# Shaping a nanobody against Integrase regulator R

A phenylalanine in a target loop is the landmark of this site on Integrase regulator R, from Pseudomonas. The starting nanobody surrounds it with side chains from CDR2 and CDR3, while CDR1 reaches a nearby strand and loop. None of these binders has been made or assayed; all structures and outcomes are computed.

Target (possibly one domain of the protein): MAQLMGTQAAIMALPPLSLLGIRLVLQNTGAGTTFLRWRTQDFSRMGALVWERLMRNPRLPPDLRTALFQLECNRIALNLQMSVLHSLQRQALDCSHKMANAEGVLRQSPSGTETSP

Starting nanobody: QVQLVESGGGLVQAGDSLRLSCAASGRTSDNYDMGWFRQALGKEREFVAVIFVAQGETYYTDSVKGRFTISRDNAKNTVYLQMNSLKPEDTAVYYCARLRGEDDVNLKAPRGYDYWGQGTQVTVSS

Predicted complex (target, then binder):
Amino acid sequence: MAQLMGTQAAIMALPPLSLLGIRLVLQNTGAGTTFLRWRTQDFSRMGALVWERLMRNPRLPPDLRTALFQLECNRIALNLQMSVLHSLQRQALDCSHKMANAEGVLRQSPSGTETSP
Amino acid sequence: QVQLVESGGGLVQAGDSLRLSCAASGRTSDNYDMGWFRQALGKEREFVAVIFVAQGETYYTDSVKGRFTISRDNAKNTVYLQMNSLKPEDTAVYYCARLRGEDDVNLKAPRGYDYWGQGTQVTVSS
């Protein structure tokens, strides 16, 4: 996942796309996940409106418009996949913690009795 | 919940150096993007620098380029601002802040950040 996301950022950083004054970057969140986000090269703005404003420019060459559209589609899809993966990882950890707690309860059982039939 | 605590402020002479620290604590990720802002008396809080951890990229406001360096401890959760060649114009309360992970935002505006420290005073005398 991280390599695929890095590839999108790298494509945006190559000419001629790099000349458009925007970048696609990886951002870490406080929730412990990483996602792709649009940013202006001068660090004045971040978010999807950065991309949208550029797409609304009538002087944007058609080949670049198509490439920017594909990058946005890839950004959306990869960010969704990261969100799903993070949710699965959290659920697996929660399951592990619940199992460990259950084992702890068993070990703390006041029963010194064998469960012999 | 995140708590950010700045330290390292003080009174110094023009031309001196000072290093500010921002320690993050709480239950959030160890690796998040951080910025520094400052607020001089009677002025609005202004952007100083930001660091993006995933790619190691940094950015500075023009008035501090070449004099200030934002960096991160490899042990994580601590971001530094090394301030060299300090000028009286650098006198301010310095705040660290965590960059928002969502929303369309201006990176150079306080609204782009969701958790703030209490600030540390830096005073540069001539």
């Amino acid at each position: 996942m991280a390599q695929l996301m890095g590839t999108q950022a790298a494509i945006m950083a190559l000419p001629p796309l790099s000349l458009l004054g925007i970048r696609l970057v990886l951002q870490n969140t406080g929730a412990g996940t990483t996602f792709l986000r649009w940013r202006t090269q001068d660090f004045s703005r971040m978010g999807a409106l950065v991309w949208e404003r550029l797409m609304r420019n009538p002087r944007l060459p058609p080949d670049l418009r198509t490439a920017l559209f594909q990058l946005e589609c890839n950004r959306i899809a990869l960010n969704l996949q990261m969100s799903v993966l993070h949710s699965l990882q959290r659920q697996a950890l929660d399951c592990s913690h619940k199992m460990a707690n259950a084992e702890g309860v068993l070990r703390q059982s006041p029963s010194g009795t064998e469960t012999s039939p | 919940q995140v708590q950010l605590v700045e330290s390292g402020g003080g009174l110094v002479q023009a031309g001196d150096s000072l290093r500010l620290s921002c320690a993050a604590s709480g239950r959030t990720s160890d690796n998040y993007d951080m910025g520094w802002f400052r607020q001089a008396l009677g002025k609005e809080r202004e952007f100083v620098a930001v660091i993006f951890v995933a790619q190691g990229e940094t950015y500075y406001t023009d008035s501090v380029k070449g004099r200030f360096t934002i960096s991160r401890d490899n042990a994580k959760n601590t971001v530094y601002l090394q301030m060299n060649s300090l000028k009286p114009e650098d006198t301010a309360v310095y705040y660290c802040a965590r960059l928002r992970g969502e929303d369309d935002v201006n990176l150079k505006a306080p609204r782009g950040y969701d958790y703030w420290g209490q600030g540390t005073q830096v005073t540069v005398s001539s």

Numbering is sequential along each chain, making that phenylalanine F43. Substitutions are always in the binder, and each variant is compared with the template, the best design so far.

## 1. What does D33S/R100T do?

Result: The variant ranks worse and is dropped. In the template, D33 of CDR1 rests against target Q27, and R100 of CDR3 makes backbone hydrogen bonds with target Q27 and R37. The variant has no reliable pose, and the effects of the two shorter side chains cannot be separated.

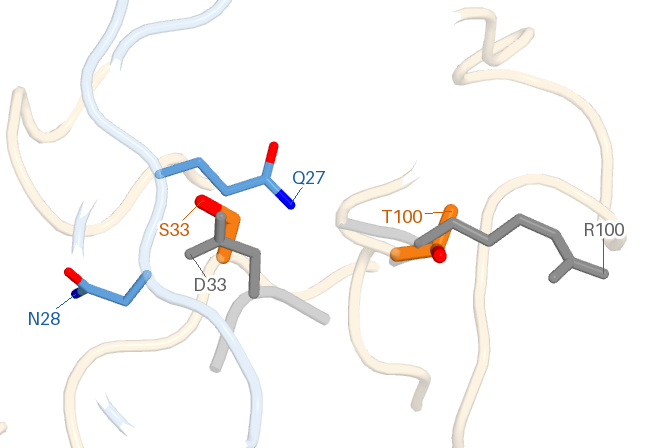
D33S/R100T near target Q27 and N28, with old side chains gray, new ones orange and target residues blue. Dashes in these pictures mark polar contacts in a single prediction; some don't hold up in repeat predictions, and the text doesn't count them.

## 2. How does R100S/L107V compare?

Result: Predicted binding is about the same, so the template stays. S100 keeps the backbone bond to target R37 but not to Q27. In CDR3, V107 retains leucine's packing on target F43 and M46, loses R39 and adds a backbone bond with S44. Other contacts shift too, so gains may offset losses.

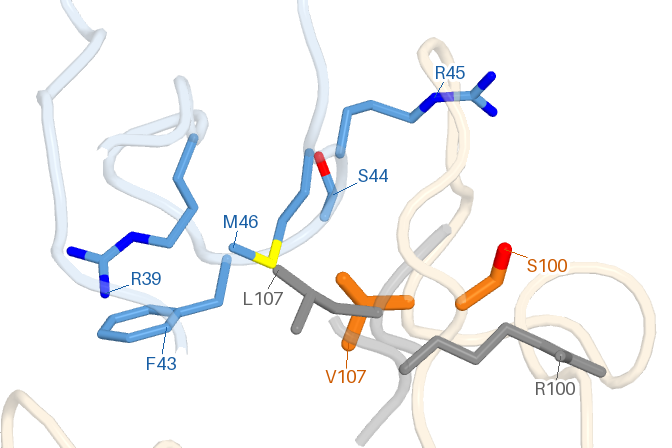
R100S/L107V with target R39, F43, S44, R45 and M46.

## 3. What happens with K108R?

Result: This substitution is predicted to strengthen binding and joins the template. In CDR3, K108 hydrogen-bonds to the backbone of target D42 and leans on F43. Arginine bonds to the backbone of both and packs on S44, while binder L107 gains contact with S44 and R45. Arginine's extra hydrogen-bond donors probably suit this loop's carbonyls.

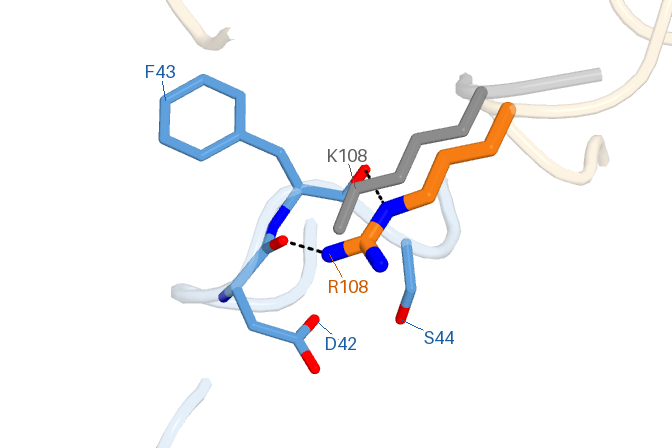
K108R beside target D42, F43 and S44.

## 4. Where does D30Y/R100Y rank?

Result: It ranks level with the template, which is retained. In CDR1, position 30 moves its contact from target G30 to G32. Y100 only grazes target Q27 and R37, but binder G101 picks up a backbone bond to R37, perhaps compensating for those lost with arginine.

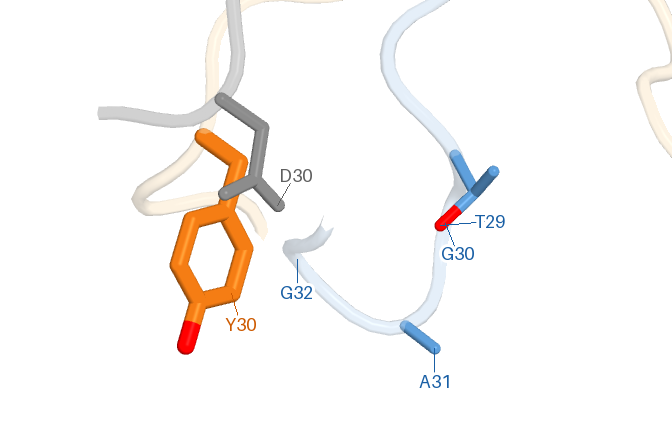
D30Y beside target T29, G30, A31 and G32.

## 5. What is the effect of R108Y?

Result: Predicted binding weakens sharply, and R108 stays. No dependable pose emerges. Tyrosine lacks the positive charge and flexible reach shared by lysine and arginine, so it probably cannot replace their bonds to the target backbone around D42.

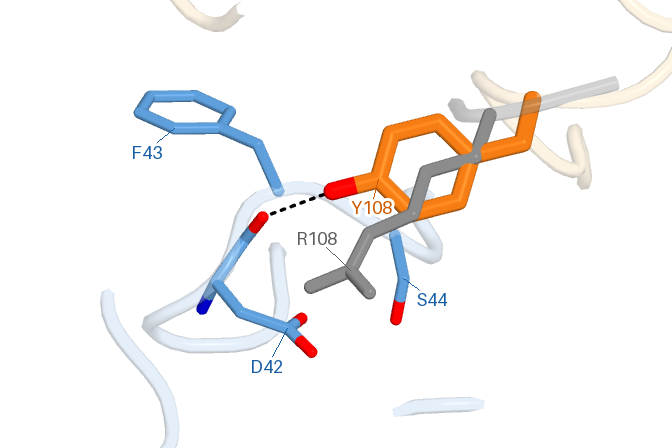
R108Y near target D42, F43 and S44.

## 6. What does E57Q change?

Result: The variant ranks far worse and is discarded. E57 of CDR2 forms a salt bridge with target R39 and packs on F43. Glutamine is similar in size but neutral, and the complex becomes uncertain, suggesting that the charge pairing matters.

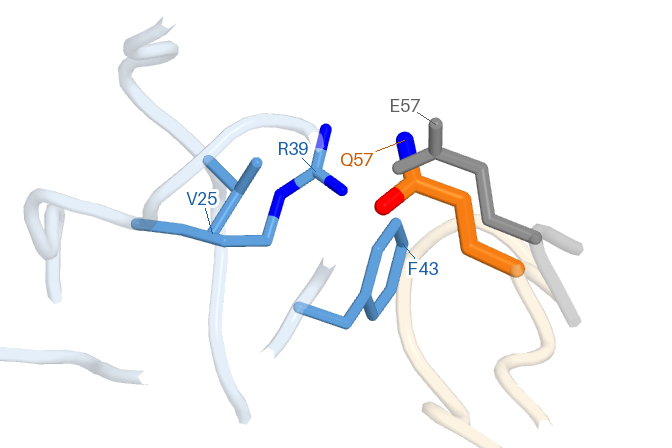
E57Q with target V25, R39 and F43.

## 7. How does N106D fare?

Result: It ranks better and becomes the template. N106 of CDR3 packs on target R45, whereas aspartate only brushes S44 and R45. The contacts do not explain the gain, though a negative charge near that arginine may help.

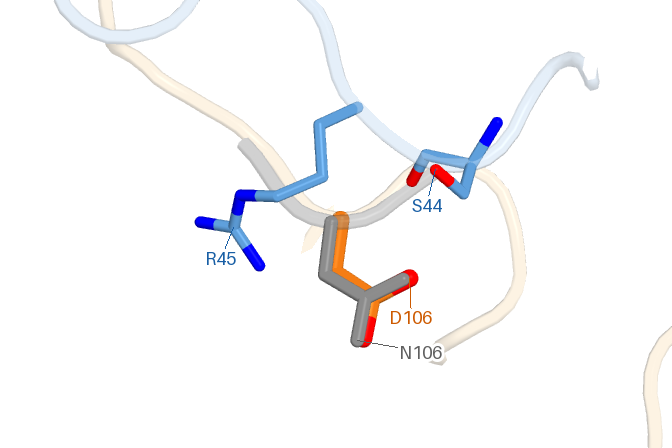
N106D next to target S44 and R45.

## 8. What follows from D104S/V105E?

Result: The pair is predicted to weaken binding greatly and is set aside. In CDR3, D104 packs on target G47 and L49 and bonds to the backbone of A48 and L49, where a helix begins. V105 pairs its backbone with target M46. The variant has no trustworthy pose, and either substitution could be responsible.

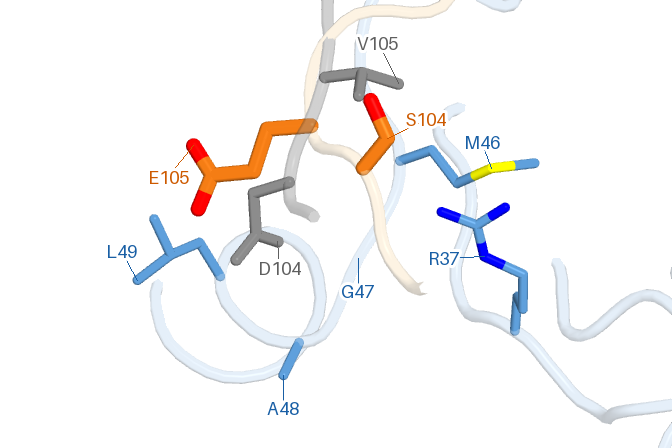
D104S/V105E with target R37, M46, G47, A48 and L49.

## 9. What does D30H do?

Result: Predicted binding strengthens, and H30 is carried forward. In the current template, D30 has no lasting target contact, while histidine lies against target G32. That contact may help, but tyrosine also reached G32 without a net gain when paired with R100Y, so the explanation is tentative.

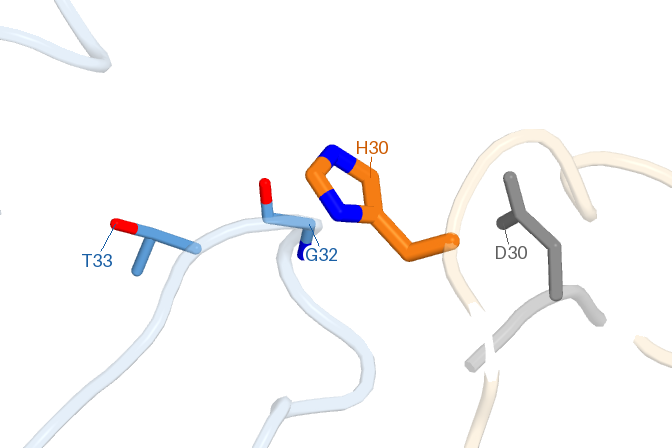
D30H beside target G32 and T33.

## 10. How does V53P/L107V compare?

Result: This variant ranks far below the template and is not kept. V53 of CDR2 hardly meets target N28, while L107 spans target R39 and F43 through M46. No convincing pose is found. Proline may distort CDR2, since L107V was tolerated earlier, although in a different background.

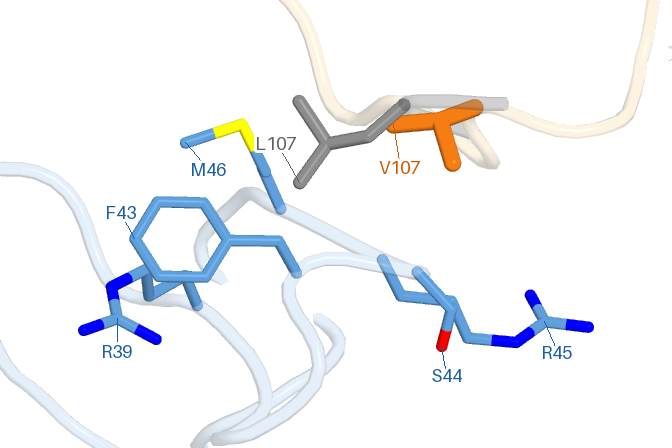
L107V with target R39, F43, S44, R45 and M46.

## 11. What happens with Y32W/D104T?

Result: Binding is predicted to be much weaker, so the template stands. In CDR1, tryptophan turns tyrosine's packing on target T29 and G30 into glancing contact. T104 keeps the bonds to the backbone of target A48 and L49, but binder V105 stops packing on M46. Aspartate's charge may suit the helix start better, though neither substitution is isolated.

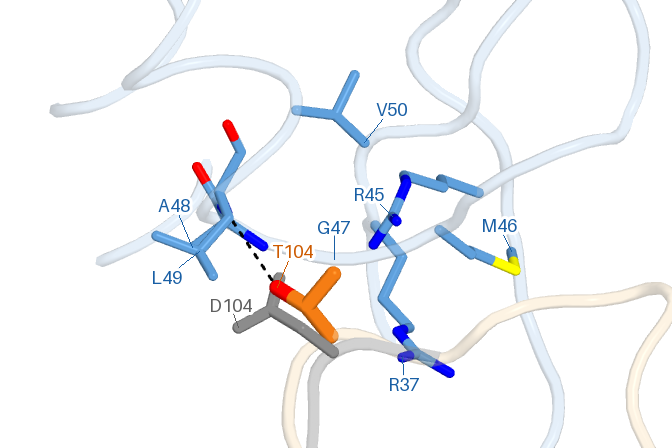
D104T with target R37 and R45 through V50.

## 12. What is the effect of E102T?

Result: The ranking is essentially unchanged, and E102 remains. Both glutamate and threonine only skim target R37, suggesting that this CDR3 side chain contributes little. Binder Y32 also loses its packing on target T29 and G30, at no evident net cost.

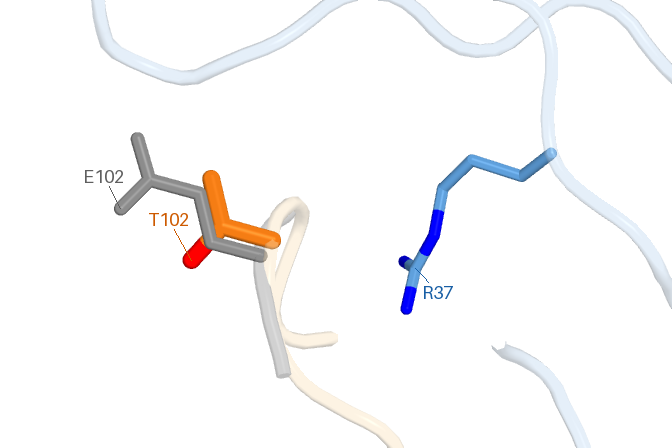
E102T near target R37.

## 13. Where does V105Q rank?

Result: It ranks far worse and is dropped. Glutamine preserves the backbone bond with target M46 but loses valine's packing against it. Polar contacts rearrange elsewhere, including a new salt bridge from binder R108 to target D42, without rescuing the variant. A compact nonpolar side chain seems to fit M46 better.

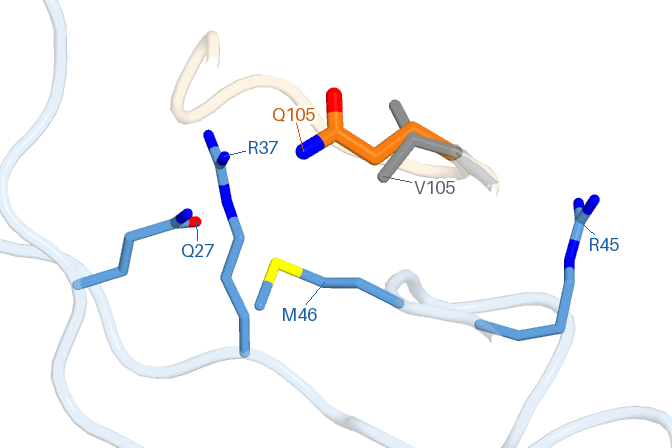
V105Q with target Q27, R37, R45 and M46.

## 14. What does D33P change?

Result: Proline is predicted to weaken binding, so D33 stays. P33 packs on target Q27, which aspartate only grazes in this template. However, backbone bonds from binder N31 to target N28 and from binder R100 to Q27 disappear. The rigid ring may unsettle the loops along this strand.

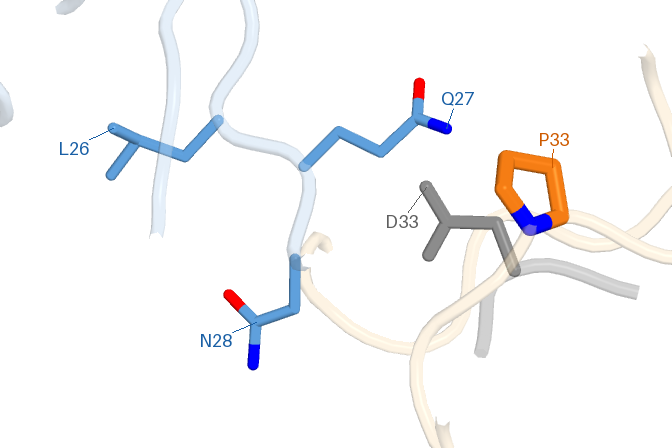
D33P beside target L26, Q27 and N28.

## 15. How does Y32N/A54F fare?

Result: The pair ranks better and enters the template. In CDR2, A54 touches only target L26, whereas phenylalanine covers L26, Q27, N28 and T34. N32 largely gives up tyrosine's packing, binder D33 gains a hydrogen bond to Q27, and binder F52 loses contact with M46. Broader coverage of the strands plausibly helps, but neither substitution is tried alone.

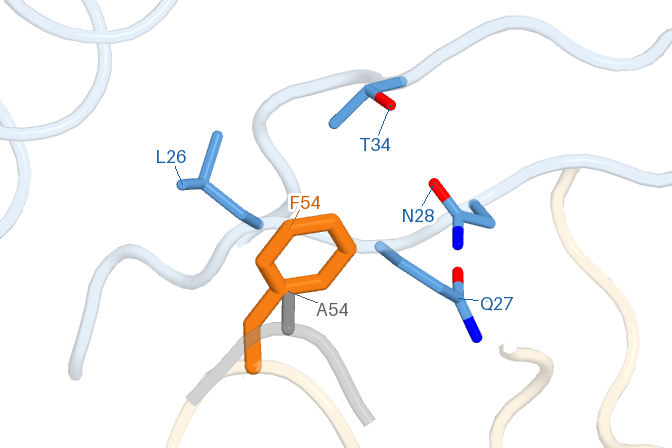
A54F with target L26, Q27, N28 and T34.

## 16. What follows from F52K?

Result: Predicted binding drops steeply, and F52 is retained. This CDR2 ring packs on target R39 and F43. With lysine the pose is unresolved, probably because aromatic packing is lost and a positive charge lands near R39.

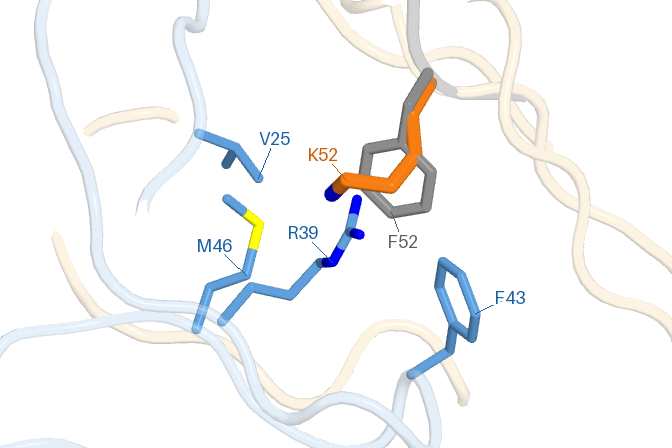
F52K, laid onto the template's pose, with target V25, R39, F43 and M46.

## What does this target want from a binder?

The best design is variant 15, carrying D30H/Y32N/A54F/N106D/K108R. It ranks far better than the start, and its interface is predicted with confidence.

Final nanobody: QVQLVESGGGLVQAGDSLRLSCAASGRTSHNNDMGWFRQALGKEREFVAVIFVFQGETYYTDSVKGRFTISRDNAKNTVYLQMNSLKPEDTAVYYCARLRGEDDVDLRAPRGYDYWGQGTQVTVSS

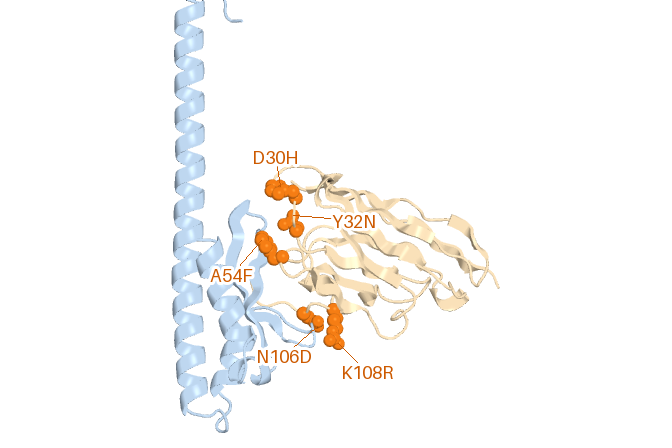
The final complex, target pale blue and binder pale orange, with side chains that differ from the start as orange spheres.

The predictions favor enclosing target F43 with aromatic and nonpolar side chains, here binder F52, Y59 and L107, while acidic E57 pairs with target R39. Along the target loop and into the helix, they favor arginine at binder position 108 for backbone bonds, aspartate at 106 near target R45, compact valine at 105 against M46 and, less certainly, aspartate at 104.

Toward the target strands, the favored design has histidine at binder position 30 and phenylalanine at 54 together with asparagine at 32. Position 102 accepts threonine, and position 100 tolerates serine or tyrosine in the pairs tried.

The predictions argue against neutralizing binder E57, putting lysine at 52, glutamine at 105 or tyrosine at 108, and introducing proline at 33 or possibly 53.